Nanobody substitutions against a Prochlorococcus DUF1499 protein

The target is a DUF1499 domain-containing protein from the marine cyanobacterium Prochlorococcus. The site combines a strand, the loop that follows it and one face of a helix.

Target sequence: MALDSSGNLSDCLIKTNCIRVEWSFSNLNESFDALVNIASSLPRVTKIESNQNYWHGVVRSFVFRFPDDLEILKIPSKKIIQVKSASRIGVGDLGVNQKRIKDLYSELQKSI

Starting nanobody (VHH): QVQLVETGGGLVQPGGSLRLSCTASGFLFEFNNMYWVRQAPGKGLEWLSEIRWHDDSTSYADSVKGRFTISRDNAKNTLYLQMNSLQPDDTAVYFCAKGNAHNISGLEGINYWGQGTQVTVSS

Predicted complex (target, then binder):
């Protein structure tokens, strides 16, 4: 669990291979559960850690198996969900992490 | 640090047009809903328009529908408001704003505000 001292997902160190976003939802718990279900169903994902407010998985690309960390954090006091997708290696990601975040949001909209 | 800087305000005659710009920095522009809000002299804040980050869908307050057009250019990190058929009661400070709330309409979805640009419609 890579949280900072304020209880947020840590900021991206390398902006070209990492993206962190925040989303507000009026139905926070339902949105978190749906997002975790979507993330857990991604191709080539391995769950690392999960609890009531947090989910972490490693997603690997099809051809080269490059590992990306995907983290989802529910912050009930702020009524937000933070999502971070970050490559473990290299300084670029060919837009993969950005695309993953957009795809996750699209699927979330369909289920809530 | 988040910055939203509005430009393009000024004095215009009734019936005229203006195009406002808002240059954004310090956040992921293309992952944020963007808004235009105004405050007329002695009045409260009036939500005008929203463009949603995911699909670029737009919505407008009835007071400006058909006259104002919101748009964005993610490559330039810039939000626009094209204002046509301006009338004296459109005189206000116009604010660019951003937010990341899902399906929350109006001012409640906004988490950061620009400093505003003055628009004055007078003969």

All structures here are models, and every effect on binding is computed rather than measured. Residues are numbered sequentially along each chain, without an antibody scheme. Each variant carries one nanobody substitution and is compared with the parent sequence, the best design up to that point.

What does Ala101→Gly do in CDR3?

Result: The variant comes out far behind in the prediction. Alanine only grazes target Ser24, yet with glycine the nanobody cannot be placed reliably. So light a contact hardly explains the loss, though added loop flexibility might.

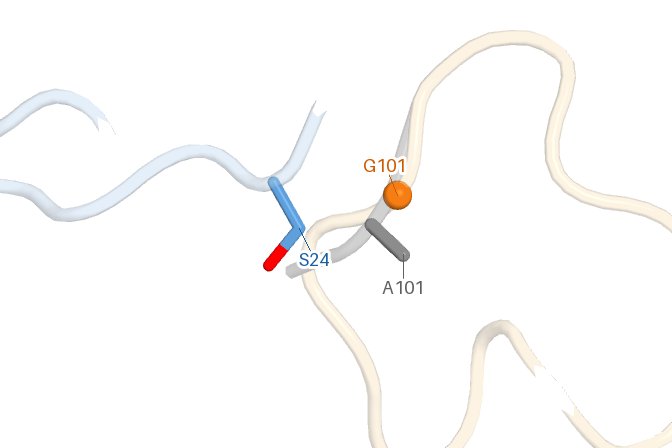
Ala101→Gly beside target Ser24, with the old side chain in gray, the new in orange and target residues in blue. In every panel, a dashed line is a polar contact in that particular model; a bond that most other predictions lack is treated as absent in the text.

How does His54→Asp fare in CDR2?

Result: It is a much poorer predicted binder. Histidine lies against Tyr105 and Ser106 of the target helix and hydrogen-bonds to its Ser106 and Gln109. Aspartate yields no dependable model of the complex, perhaps because a short, charged side chain cannot cover the helix as a ring does.

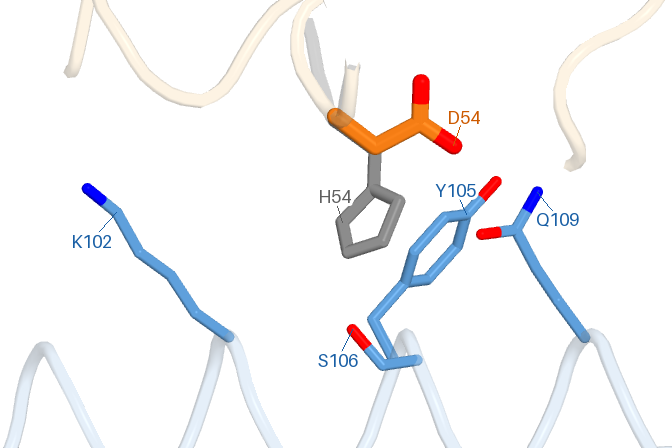
His54→Asp overlaid on the parent pose, with target Lys102, Tyr105, Ser106 and Gln109.

What follows from Asn100→Pro in CDR3?

Result: This variant scores far below the parent sequence. Asparagine rests against target Glu22, hydrogen-bonds to its backbone and pairs main chain to main chain with target Ser24. The proline variant has no trustworthy pose. Proline lacks both the side-chain amide and a backbone NH, so it probably cannot sustain this arrangement.

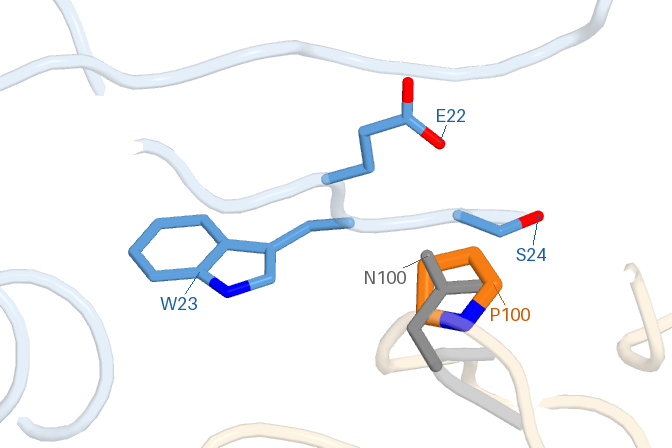
Asn100→Pro near target Glu22, Trp23 and Ser24.

What about Phe31→Val in CDR1?

Result: It underperforms badly in silico. Phenylalanine bridges Ile19 and Val21 on the target strand and Gln98, Ile101 and Lys102 on the target helix. Valine leaves the docking uncertain. Although hydrophobic, it is probably too short to span that patch.

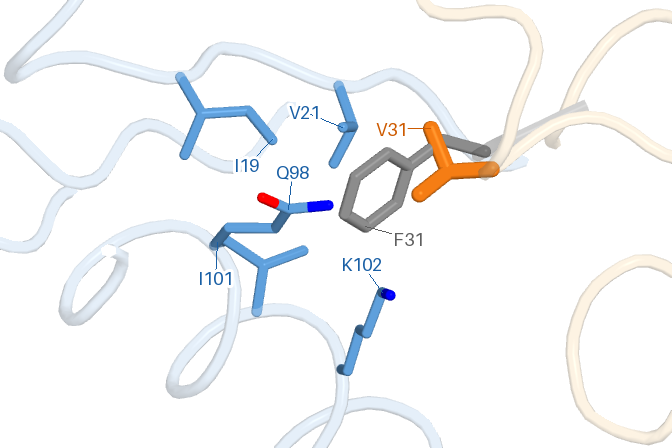
Phe31→Val overlaid on the parent pose, with target Ile19, Val21, Gln98, Ile101 and Lys102.

How does Asn100→Leu compare?

Result: It is expected to be a weaker binder. No reliable pose emerges to replace the asparagine's contacts with target Glu22 and Ser24. Leucine is similar in size but its side chain cannot form hydrogen bonds, which suggests that filling the space is not enough.

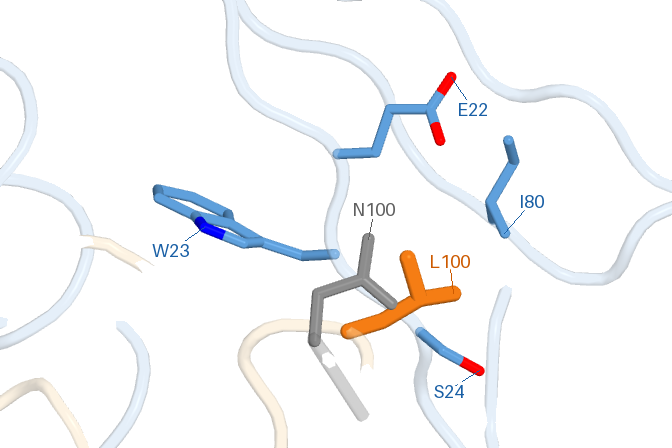
Asn100→Leu with target Glu22, Trp23, Ser24 and Ile80.

What happens with His102→Val in CDR3?

Result: The variant comes out far ahead in the prediction and becomes the parent sequence. Histidine touches target Phe25, Tyr105 and Gln109 and hydrogen-bonds to that tyrosine. Valine gives up this bond and the glutamine contact, keeps the main-chain bond to target Ser24 and nestles among target Trp23, Phe25 and Tyr105. A compact nonpolar group seems to suit this aromatic cluster. Elsewhere, nanobody Trp53 gains contact with target Lys102, and nanobody Asn103 gains a hydrogen bond to target Gln109.

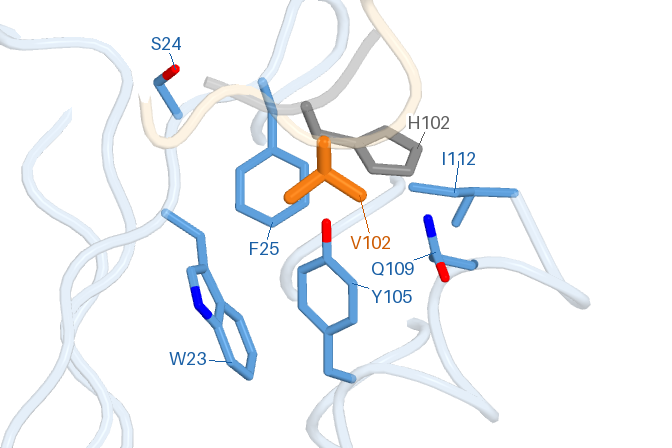
His102→Val among target Trp23, Ser24, Phe25, Tyr105 and Gln109.

And Val102→Phe at the same position?

Result: It scores below the parent sequence, so valine stays. Phenylalanine retains target Ser24, Phe25 and Tyr105 and extends to target Leu108, Gln109 and Ile112, but loses target Trp23. Nanobody Phe31 also parts from target Lys102. Fit within the aromatic cluster appears to matter more than reach.

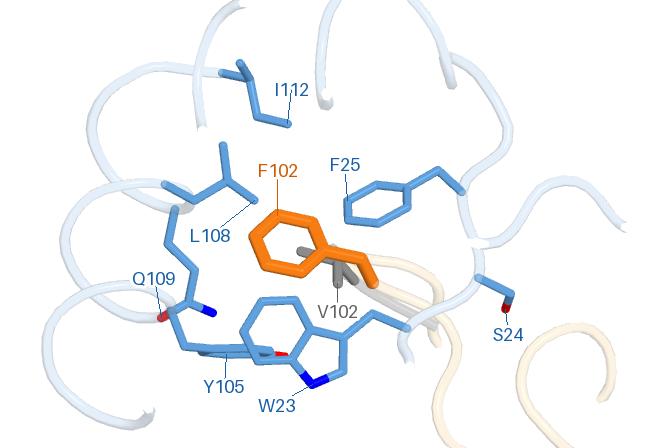
Val102→Phe with target Trp23, Phe25, Tyr105, Leu108, Gln109 and Ile112.

What is the effect of Asn103→Asp in CDR3?

Result: It is a better predicted binder, and the substitution is carried forward. Asparagine leans on target Gln109 and hydrogen-bonds to its side chain and backbone. Aspartate instead bonds to the side chain and backbone of target Ser26 and touches target Ile112. A hydroxyl and a backbone NH are good partners for a carboxylate, which may explain the gain. Nanobody Ile104 also settles against target Phe25 and Ser26, while nanobody Trp53 loses target Trp23.

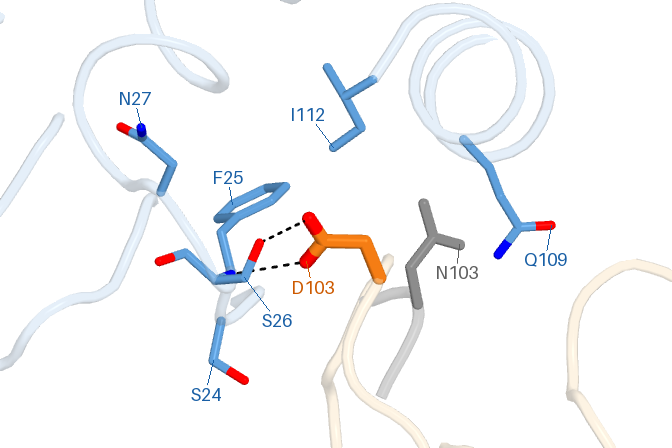
Asn103→Asp with target Phe25, Ser26, Gln109 and Ile112.

Where does Asn100→Gly leave the design?

Result: It falls far behind in the prediction. In the current parent sequence, asparagine contacts target Glu22 and Trp23 and hydrogen-bonds to target Glu22 and Ser24. Glycine merely brushes that serine, and the nanobody's Asp103 and Ile104 lose target Ile112 and Phe25, respectively. New contacts from nanobody Trp53 and Ala101 do not compensate, suggesting that asparagine anchors the loop.

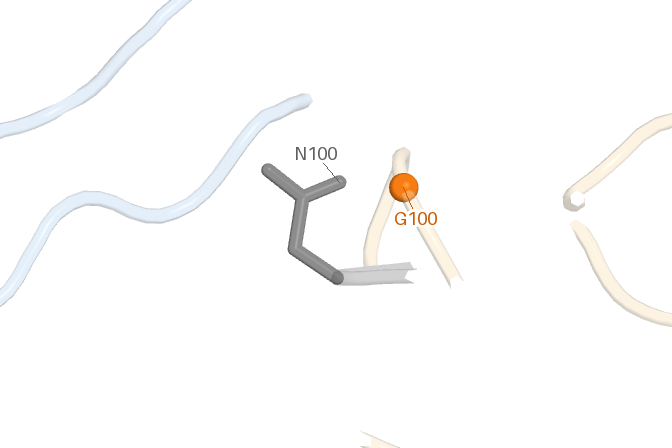
Asn100→Gly, with the parent nanobody overlaid on the new pose and no target residue close enough to draw.

How does Ala101→Ile turn out?

Result: It is expected to be a much weaker binder. Alanine's backbone now hydrogen-bonds to target Tyr105. Isoleucine trades that bond for contact with target Phe25. The loop gains hydrogen bonds to target Ser24 and Asn27, but nanobody Asn100 lets go of target Glu22 and nanobody Phe31 loses target Ile101. The added bulk probably shifts the loop out of position.

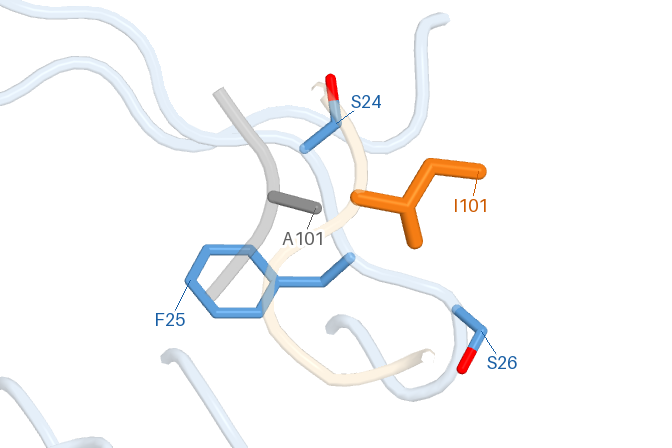
Ala101→Ile beside target Ser24, Phe25 and Ser26.

What does Asn100→Arg do?

Result: It underperforms by a wide margin in silico, and the complex cannot be modelled with confidence. Arginine can donate hydrogen bonds, but is probably too long to reproduce the asparagine's close fit along target Glu22, Trp23 and Ser24.

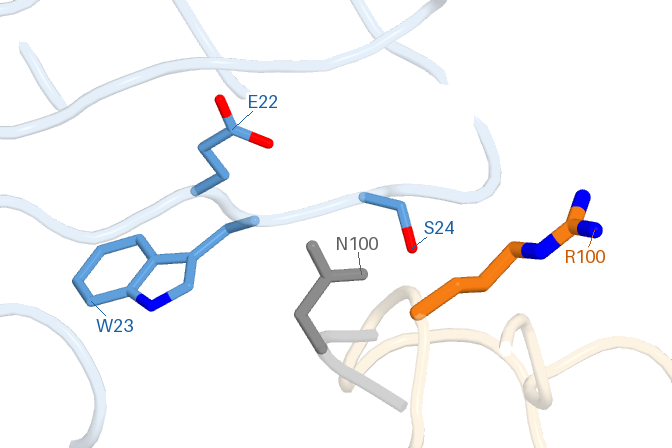
Asn100→Arg overlaid on the parent pose, with target Glu22, Trp23 and Ser24.

How does Phe31→Asp fare?

Result: The variant scores far below the parent sequence. The ring covers target Ile19, Val21, Gln98 and Ile101, whereas aspartate gives no settled pose. Burying a charge against this largely nonpolar patch is likely to be costly.

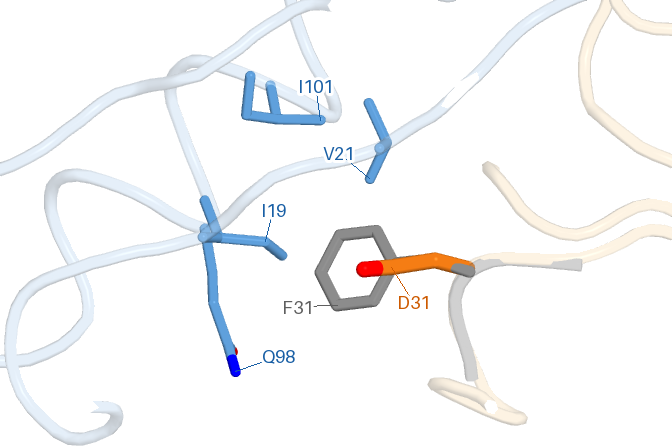
Phe31→Asp overlaid on the parent pose, with target Ile19, Val21, Gln98 and Ile101.

What comes of Trp53→Ser in CDR2?

Result: It is a far poorer predicted binder. Tryptophan lies across Ile101, Lys102 and Tyr105 of the target helix. With serine the nanobody's placement is uncertain, presumably because a small polar group cannot replace that broad surface.

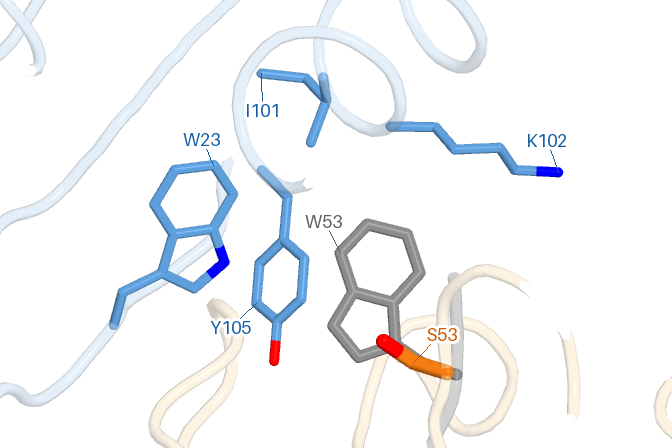
Trp53→Ser overlaid on the parent pose, with target Trp23, Ile101, Lys102 and Tyr105.

What about Asp103→Gly?

Result: It comes out far behind in the prediction. The hydrogen bonds to target Ser26 and the contact with target Ile112 vanish, leaving a faint touch on target Gln109. Nanobody Trp53 regains target Trp23, but nanobody Ile104 loses target Phe25 and Ser26. Aspartate thus seems to hold its neighbour in place too.

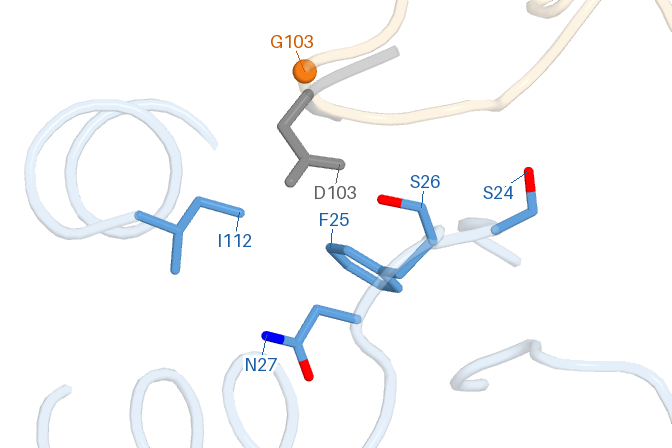
Asp103→Gly with target Ser24, Phe25, Ser26, Asn27 and Ile112.

How does His54→Tyr compare?

Result: It outperforms the parent sequence in silico and takes its place. Tyrosine keeps the contacts with target Tyr105 and Ser106, drops the hydrogen bond to target Gln109 and adds packing against target Lys102. Wider coverage of the helix by a larger ring apparently outweighs the lost bond.

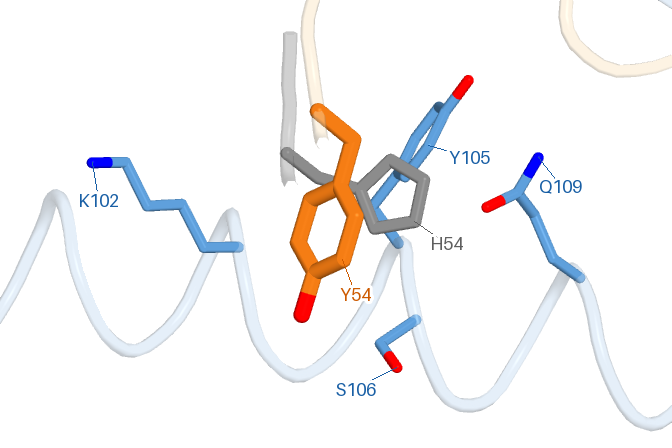
His54→Tyr with target Lys102, Tyr105, Ser106 and Gln109.

What happens with Asp103→Ala?

Result: This variant is expected to be a much weaker binder. Aspartate sits against target Phe25, Ser26 and Ile112 and hydrogen-bonds to the serine, while alanine produces no reliable complex. Since alanine is less flexible than glycine and also fares badly, the missing carboxylate is the likely common cause.

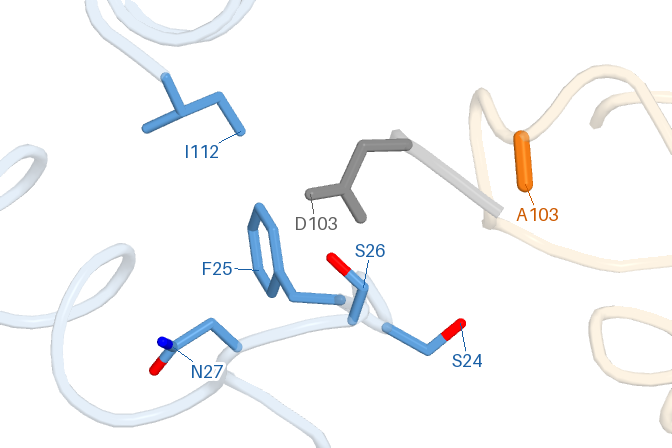
Asp103→Ala overlaid on the parent pose, with target Phe25, Ser26 and Ile112.

What is the effect of Trp53→Ile?

Result: It scores far below the parent sequence. Tryptophan contacts target Lys102 and Tyr105, but isoleucine reaches only the tyrosine, and nanobody Ile104 loses target Phe25. Hydrophobicity alone seems insufficient without the large, flat ring.

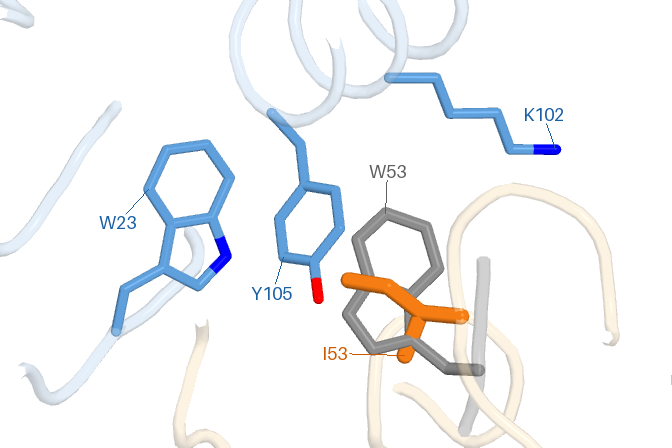
Trp53→Ile with target Trp23, Lys102 and Tyr105.

Which design leads overall?

The nanobody carrying His54→Tyr + His102→Val + Asn103→Asp is the best of the series. It is a far better predicted binder than the start, and its interface is modelled with confidence.

Final sequence: QVQLVETGGGLVQPGGSLRLSCTASGFLFEFNNMYWVRQAPGKGLEWLSEIRWYDDSTSYADSVKGRFTISRDNAKNTLYLQMNSLQPDDTAVYFCAKGNAVDISGLEGINYWGQGTQVTVSS

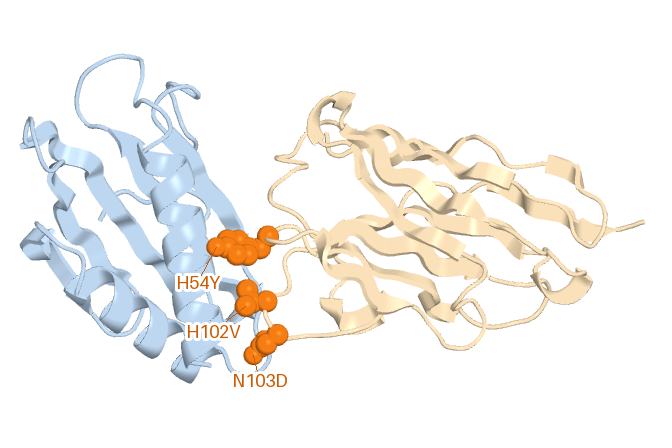
The whole final complex, with the target in pale blue, the nanobody in pale orange and the side chains that differ from the start as orange spheres.

What does this target want from a binder?

The predictions favor aromatic rings in the nanobody's CDR1 and CDR2. Phe31 spans the patch around target Ile19, Val21 and Ile101, while nanobody Trp53 and Tyr54 cover target Lys102 and Tyr105. Nanobody Leu28 and Ile104 add nonpolar contacts, though neither is varied here.

In CDR3, they favor close fit and well-placed hydrogen bonds: Asn100 along target Glu22 to Ser24, a small alanine at nanobody position 101, a compact Val102 among target Trp23, Phe25 and Tyr105, and an aspartate at nanobody position 103 paired with target Ser26.

On the nanobody, they argue against replacing the rings at 31, 53 and 54 with smaller side chains, putting glycine at 100, 101 or 103, adding bulk at 101 or 102, or giving up the short hydrogen-bonding side chains at 100 and 103.